Mutating a minibinder against a RelE/ParE family toxin

The target is a type II toxin-antitoxin system RelE/ParE family toxin from a Verrucomicrobiota bacterium.

Target sequence: MEPWKIVFDEAAFHLFTASSAFERRKLLDAFADLRTNPQRDADYEGKDAAGRILSVWAMRPFLITYWLDSFISEIRIVNIEKIKY

Starting binder: DPAYSIKPDGEVVLNFDSSEVEIKSVLLEEEDGVFRFTIFYLLPGEPREQILEISAEDFLTDAN

In silico complex, binder last:
């Protein structure tokens, strides 16, 4: 079984690198959790412009939007949003 | 030229031809205390890739 890989779309990549070191640590932990359990329950579902179903995980303070490309074992991180409370 | 720089606010700026590029996707890998970003991008008319590496110490430590 091949390990799952984290692949960012552009917007998610920019948010990730623009985050603080502490926030990047939290995001990396979340990605590791996704890589070990890619079929985890999402908090919400969304849809992209092409109609693809997206999973949304509310990992405070972030919303991580992703989908799984199971043919090539990639977790595609479409967006990361920082939620202010 | 270094592969990256870290701004005072903590933002990591990757050193590649980014002024005219369209980033399609970025693969993240980690090996031996180094994060590797494989950046798949378009430069006018052609797909390209560039690999940039950042030490975990630099990436996970605030620069100030």
């Amino acid at each position: 079984m091949e390990p799952w890989k984290i692949v960012f779309d552009e917007a998610a990549f920019h948010l990730f690198t623009a985050s603080s070191a502490f926030e990047r640590r939290k995001l990396l932990d979340a990605f590791a959790d996704l890589r070990t359990n890619p079929q985890r329950d999402a908090d919400y579902e969304g849809k992209d412009a092409a109609g693809r179903i997206l999973s949304v995980w509310a990992m405070r303070p972030f919303l991580i939007t992703y989908w799984l490309d199971s043919f090539i074992s990639e977790i595609r991180i479409v967006n990361i949003e920082k939620i202010k409370y | 030229d270094p592969a990256y720089s870290i701004k005072p606010d903590g933002e990591v700026v990757l050193n590649f031809d980014s002024s005219e590029v369209e980033i399609k996707s970025v693969l993240l890998e980690e090996e031996d205390g180094v994060f590797r970003f494989t950046i798949f991008y378009l430069l006018p008319g052609e797909p390209r890739e560039q690999i940039l590496e950042i030490s975990a110490e630099d990436f996970l430590t605030d620069a100030n």

Every structure and effect described here rests on a computed prediction of the interface, not on measurement.

1. Are F59R and L60K, in the binder's helix, good or bad for binding? Bad, by prediction, so the starting design remains the parent. Binder F59 rests against target F16, R24 and L28, and binder L60 against target R24, R25 and L28. Neither replacement holds a contact, and the binder shifts. Positive charges probably suit this patch of hydrophobic residues and arginines poorly.

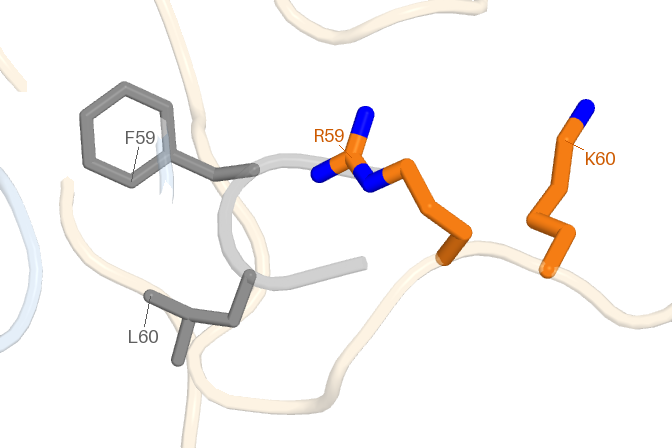
F59R and L60K, with the old binder laid onto the new pose, old side chains gray and new ones orange; target residues, blue in close-ups, are too distant to appear. Dashes in these pictures mark polar contacts in a single prediction; the text counts only contacts that most of the models share.

2. Is there any binding penalty from L28W with F59E? Yes, a large predicted one, and both are dropped. Binder W28 keeps its strand's backbone hydrogen bond to target I6 and reaches target L28, F31 and R35, but binder E59 loses the phenylalanine's contacts. That loss may be the cause, though the two mutations are not separated.

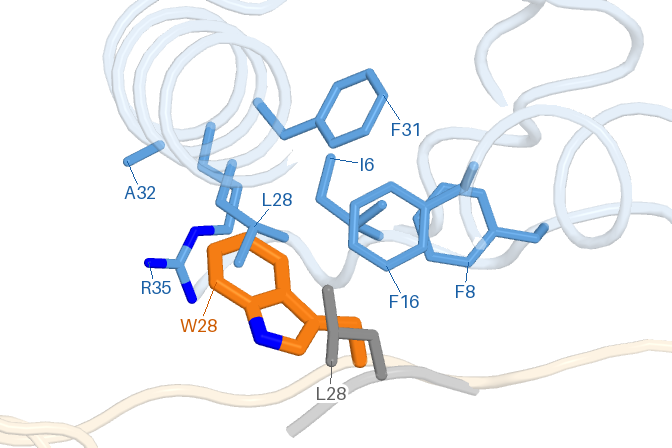
L28W among target I6, F8, L28, F31 and R35.

3. Suppose we swap in L27K and F59L: is that an upgrade? No, a predicted downgrade, and the parent stays. Binder strand position 27 trades target K5 for V7. Binder L59 keeps the backbone hydrogen bond to target R24 but loses the ring's packing, hinting that hydrophobicity alone is insufficient, although either mutation could be responsible.

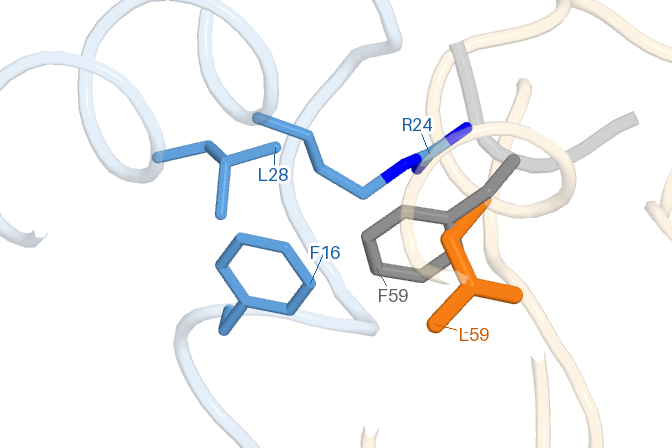
F59L beside target F16, R24 and L28.

4. Is T61Y, in the loop after the binder's helix, good or bad? Bad for modelled binding, so it is set aside. Threonine only grazes target A21, whereas tyrosine lies against target R25. Meanwhile binder L60 loses its packing with that arginine, and binder F59 with target L28. The new contact may come at the helix's expense.

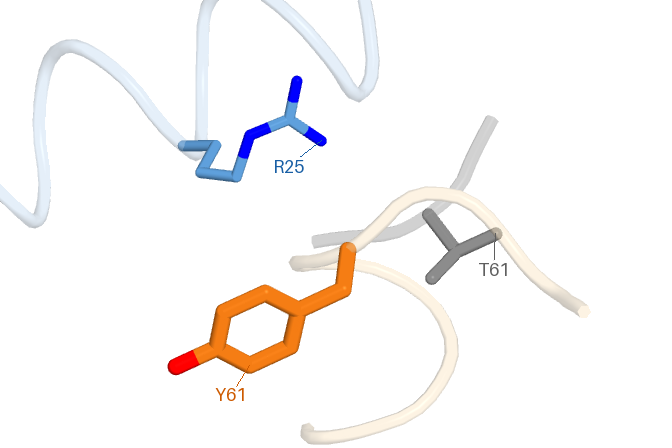
T61Y and target R25, with the old binder laid onto the new pose.

5. Does I23Y, on the binder's third strand, carry a penalty? None; it brings a predicted bonus and becomes the parent. Isoleucine touches target E10, while tyrosine spans target D9 and E10, so longer reach may help. Contacts also rearrange elsewhere: binder V12 meets target F13, and the backbone hydrogen bond to target R24 passes from binder G10 to binder D9.

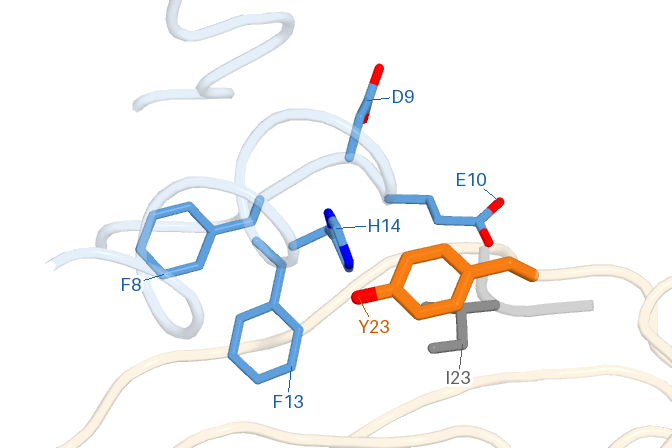
I23Y near target D9, E10, F13 and H14.

6. Would swapping in D9S, in a binder loop, be an upgrade? No, more of a wash in the prediction, and it is not kept. Both residues hydrogen-bond to target R24 through the backbone, which plausibly makes the side chain matter little.

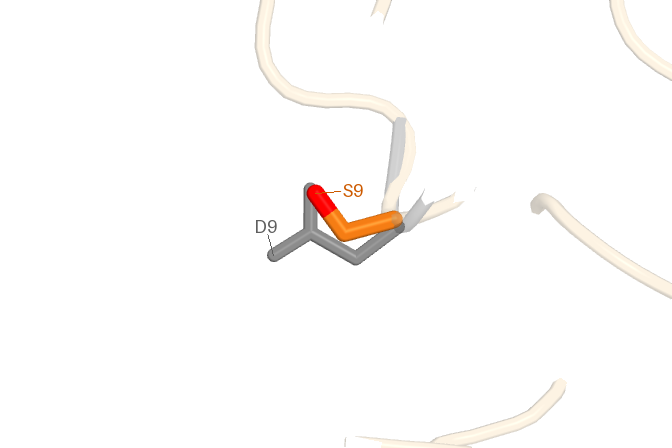
D9S, with no target residue near enough to draw.

7. Is D62E good or bad for binding? Neither, as computed, so the parent is unchanged. Near the binder's end, aspartate hydrogen-bonds to the backbone of target A21, while the longer glutamate leans against that residue instead. It looks like an even trade.

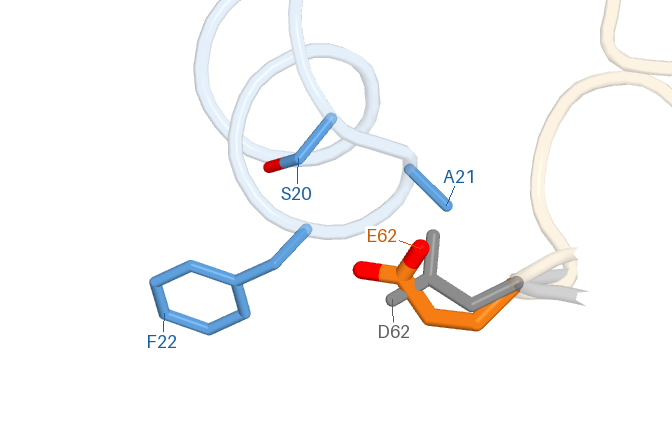
D62E beside target S20, A21 and F22.

8. Is there a penalty when T61N accompanies D62E? None; binding is predicted to improve, and both enter the parent. Since D62E alone makes little difference, T61N seems to matter, by itself or in combination. The contacts do not explain why: binder N61 skims target A21 as threonine does, and binder E62 gives up a hydrogen bond to merely brush target A21 and R25.

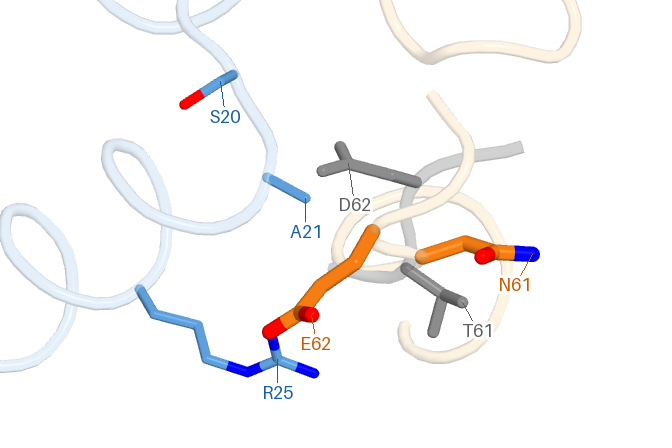
T61N and D62E near target S20, A21 and R25.

9. Suppose we add a hydroxyl with F59Y: an upgrade? No, a modelled downgrade, so phenylalanine stays. Tyrosine retains contact with target F16 and R24 but loses it with target T17, which now hydrogen-bonds to the binder's second strand. Perhaps even one polar group fits this site awkwardly.

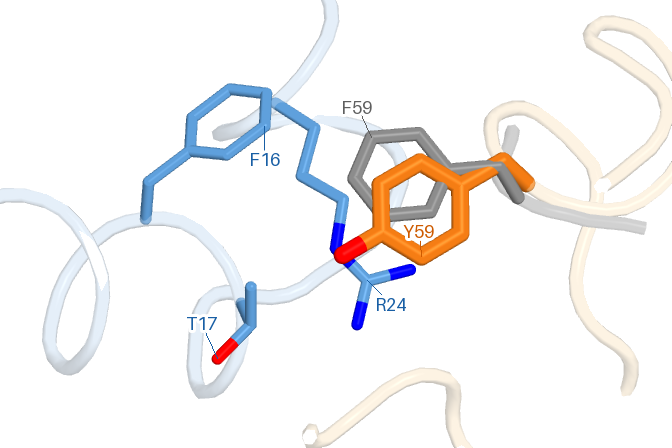
F59Y with target F16, T17 and R24.

10. Is L60V good or bad? Bad for predicted binding, and leucine is retained. Valine preserves the packing and backbone hydrogen bond with target R25 but no longer reaches target R24 or L28. It is probably too short, and its branching also suits a helix less well.

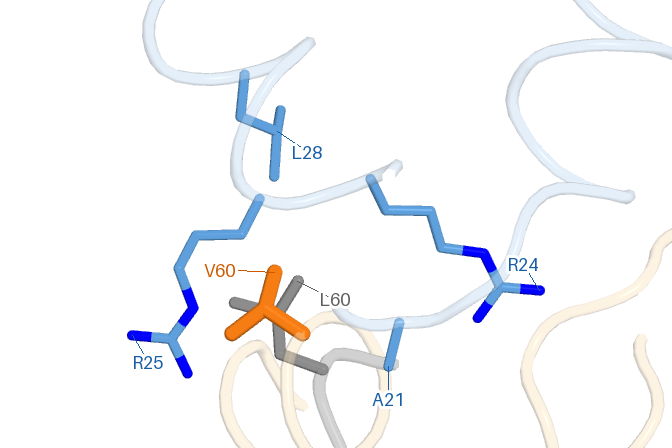
L60V facing target A21, R24, R25 and L28.

11. Does L60E cost anything? Yes, the computed penalty is large, and the variant is discarded. Glutamate forms a salt bridge with target R25 but gives up leucine's packing on target R24, R25 and L28, along with the backbone hydrogen bond. Pairing charges apparently cannot repay those losses.

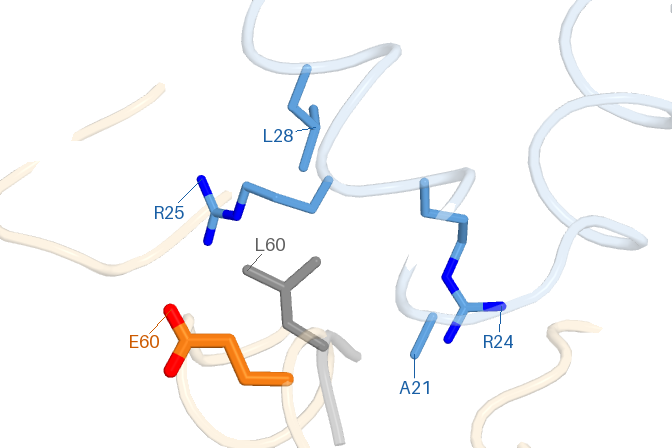
L60E facing target A21, R24, R25 and L28.

12. Would putting in F59K be an upgrade? No, a steep predicted downgrade, so the parent stands. Where phenylalanine nestles against target F16, T17 and R24, lysine scarcely reaches target A21 and R24. Binder D9 also loses its hydrogen bond to that arginine. A flexible, charged chain seems a poor substitute for the ring.

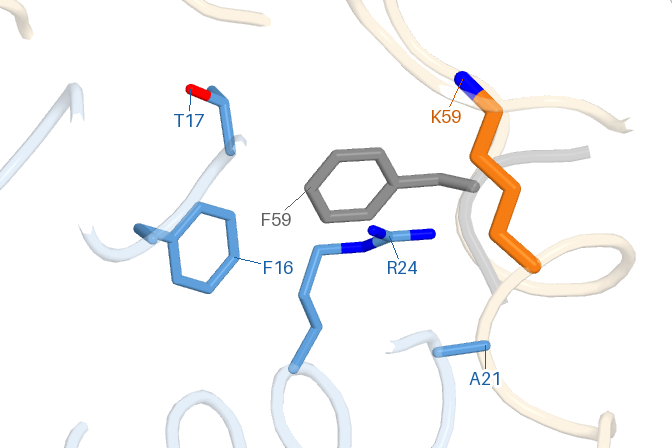
F59K near target F16, T17, A21 and R24.

13. Is the uncharged F59N good or bad? Very bad, by prediction, and it too is dropped. Asparagine holds no lasting contact, and binder D9 again lets go of target R24. This suggests that the trouble at binder position 59 goes beyond charge to the loss of phenylalanine's shape and nonpolar surface.

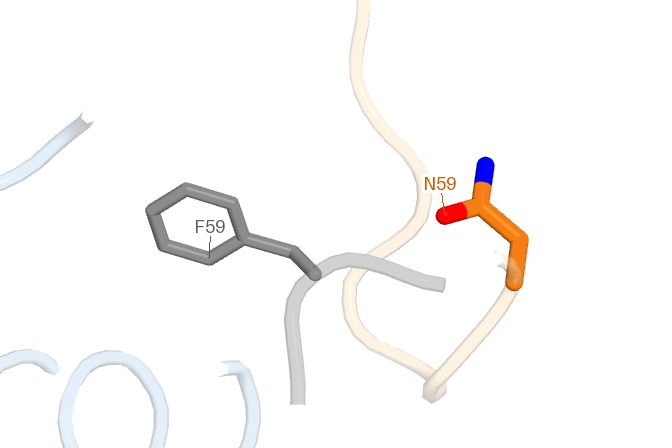
F59N, with the old binder laid onto the new pose and no target residue near enough to draw.

14. Is there any penalty from Y23M? None; it is a predicted bonus, and this variant becomes the parent. The outgoing tyrosine rests on target E10, while methionine touches both target E10 and F13. Its flexible, nonpolar chain may reach that aromatic ring more easily than tyrosine or isoleucine can.

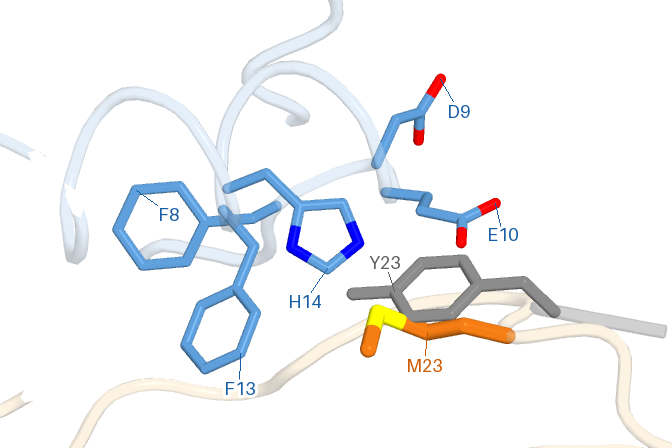
Y23M near target F8, E10, F13 and H14.

15. Suppose we introduce V26K and F37Q on the binder's third and fourth strands: an upgrade? No, a severe predicted downgrade, and neither is kept. In the parent, V26 covers target F8 and F13, and binder F37 covers target F13 and F16. The variant cannot be placed reliably, so its contacts are unknown. Polar groups probably disrupt this hydrophobic patch, but neither mutation can be singled out.

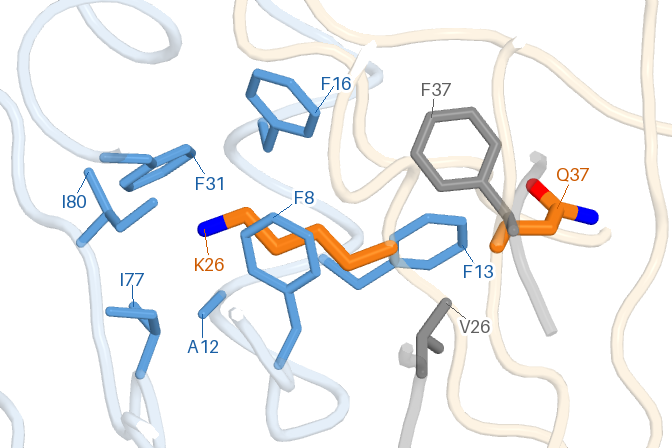
V26K and F37Q laid onto the earlier design's pose, near target F8, F13, F16 and F31.

16. Are G10L and L60W good or bad together? Very bad for expected binding, so the parent stays. Binder G10, on the second strand, lightly touches target T17 and R24, while leucine there finds no stable partner. Binder W60 retains only target L28, and the binder shifts. Added bulk at either position may be responsible.

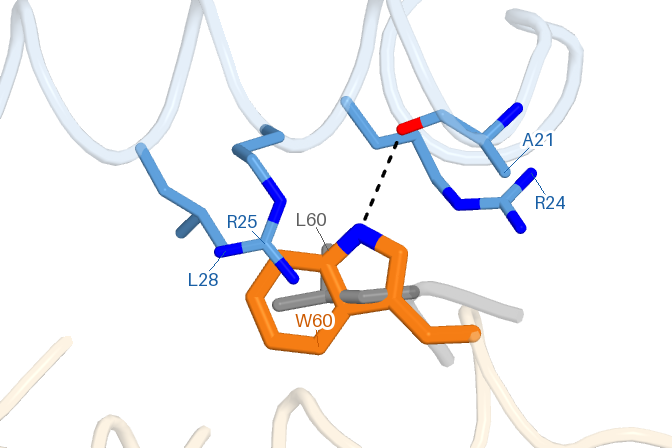
L60W with target A21, R24, R25 and L28.

The best design is variant 14, which carries I23M, T61N and D62E relative to the start. It is predicted to bind far better, with a confidently modelled interface.

Final binder: DPAYSIKPDGEVVLNFDSSEVEMKSVLLEEEDGVFRFTIFYLLPGEPREQILEISAEDFLNEAN

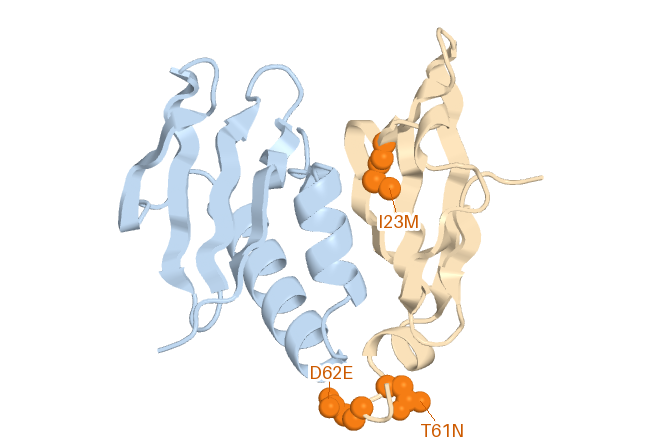
The whole final complex, target pale blue and binder pale orange, with the I23M, T61N and D62E side chains as orange spheres.

What, then, does this target want? The predictions favor a binder strand whose V26 and L28 pair backbone to backbone with target F8 and I6, with nonpolar side chains at binder V12, V26, F37 and I39 gathered around target F13. Methionine does best of the residues tried at binder position 23. In the binder's helix, they favor phenylalanine at 59, against target F16, T17 and R24, and leucine at 60, against target R24, R25 and L28, followed by loop residues N61 and E62 together.

They disfavor charged, small polar or hydroxyl-bearing replacements at binder 59, a shorter or acidic residue at 60, and tyrosine at 61. On the evidence of paired mutations only, they also argue against polar residues at binder 26 and 37 and extra bulk at binder 10 and 60.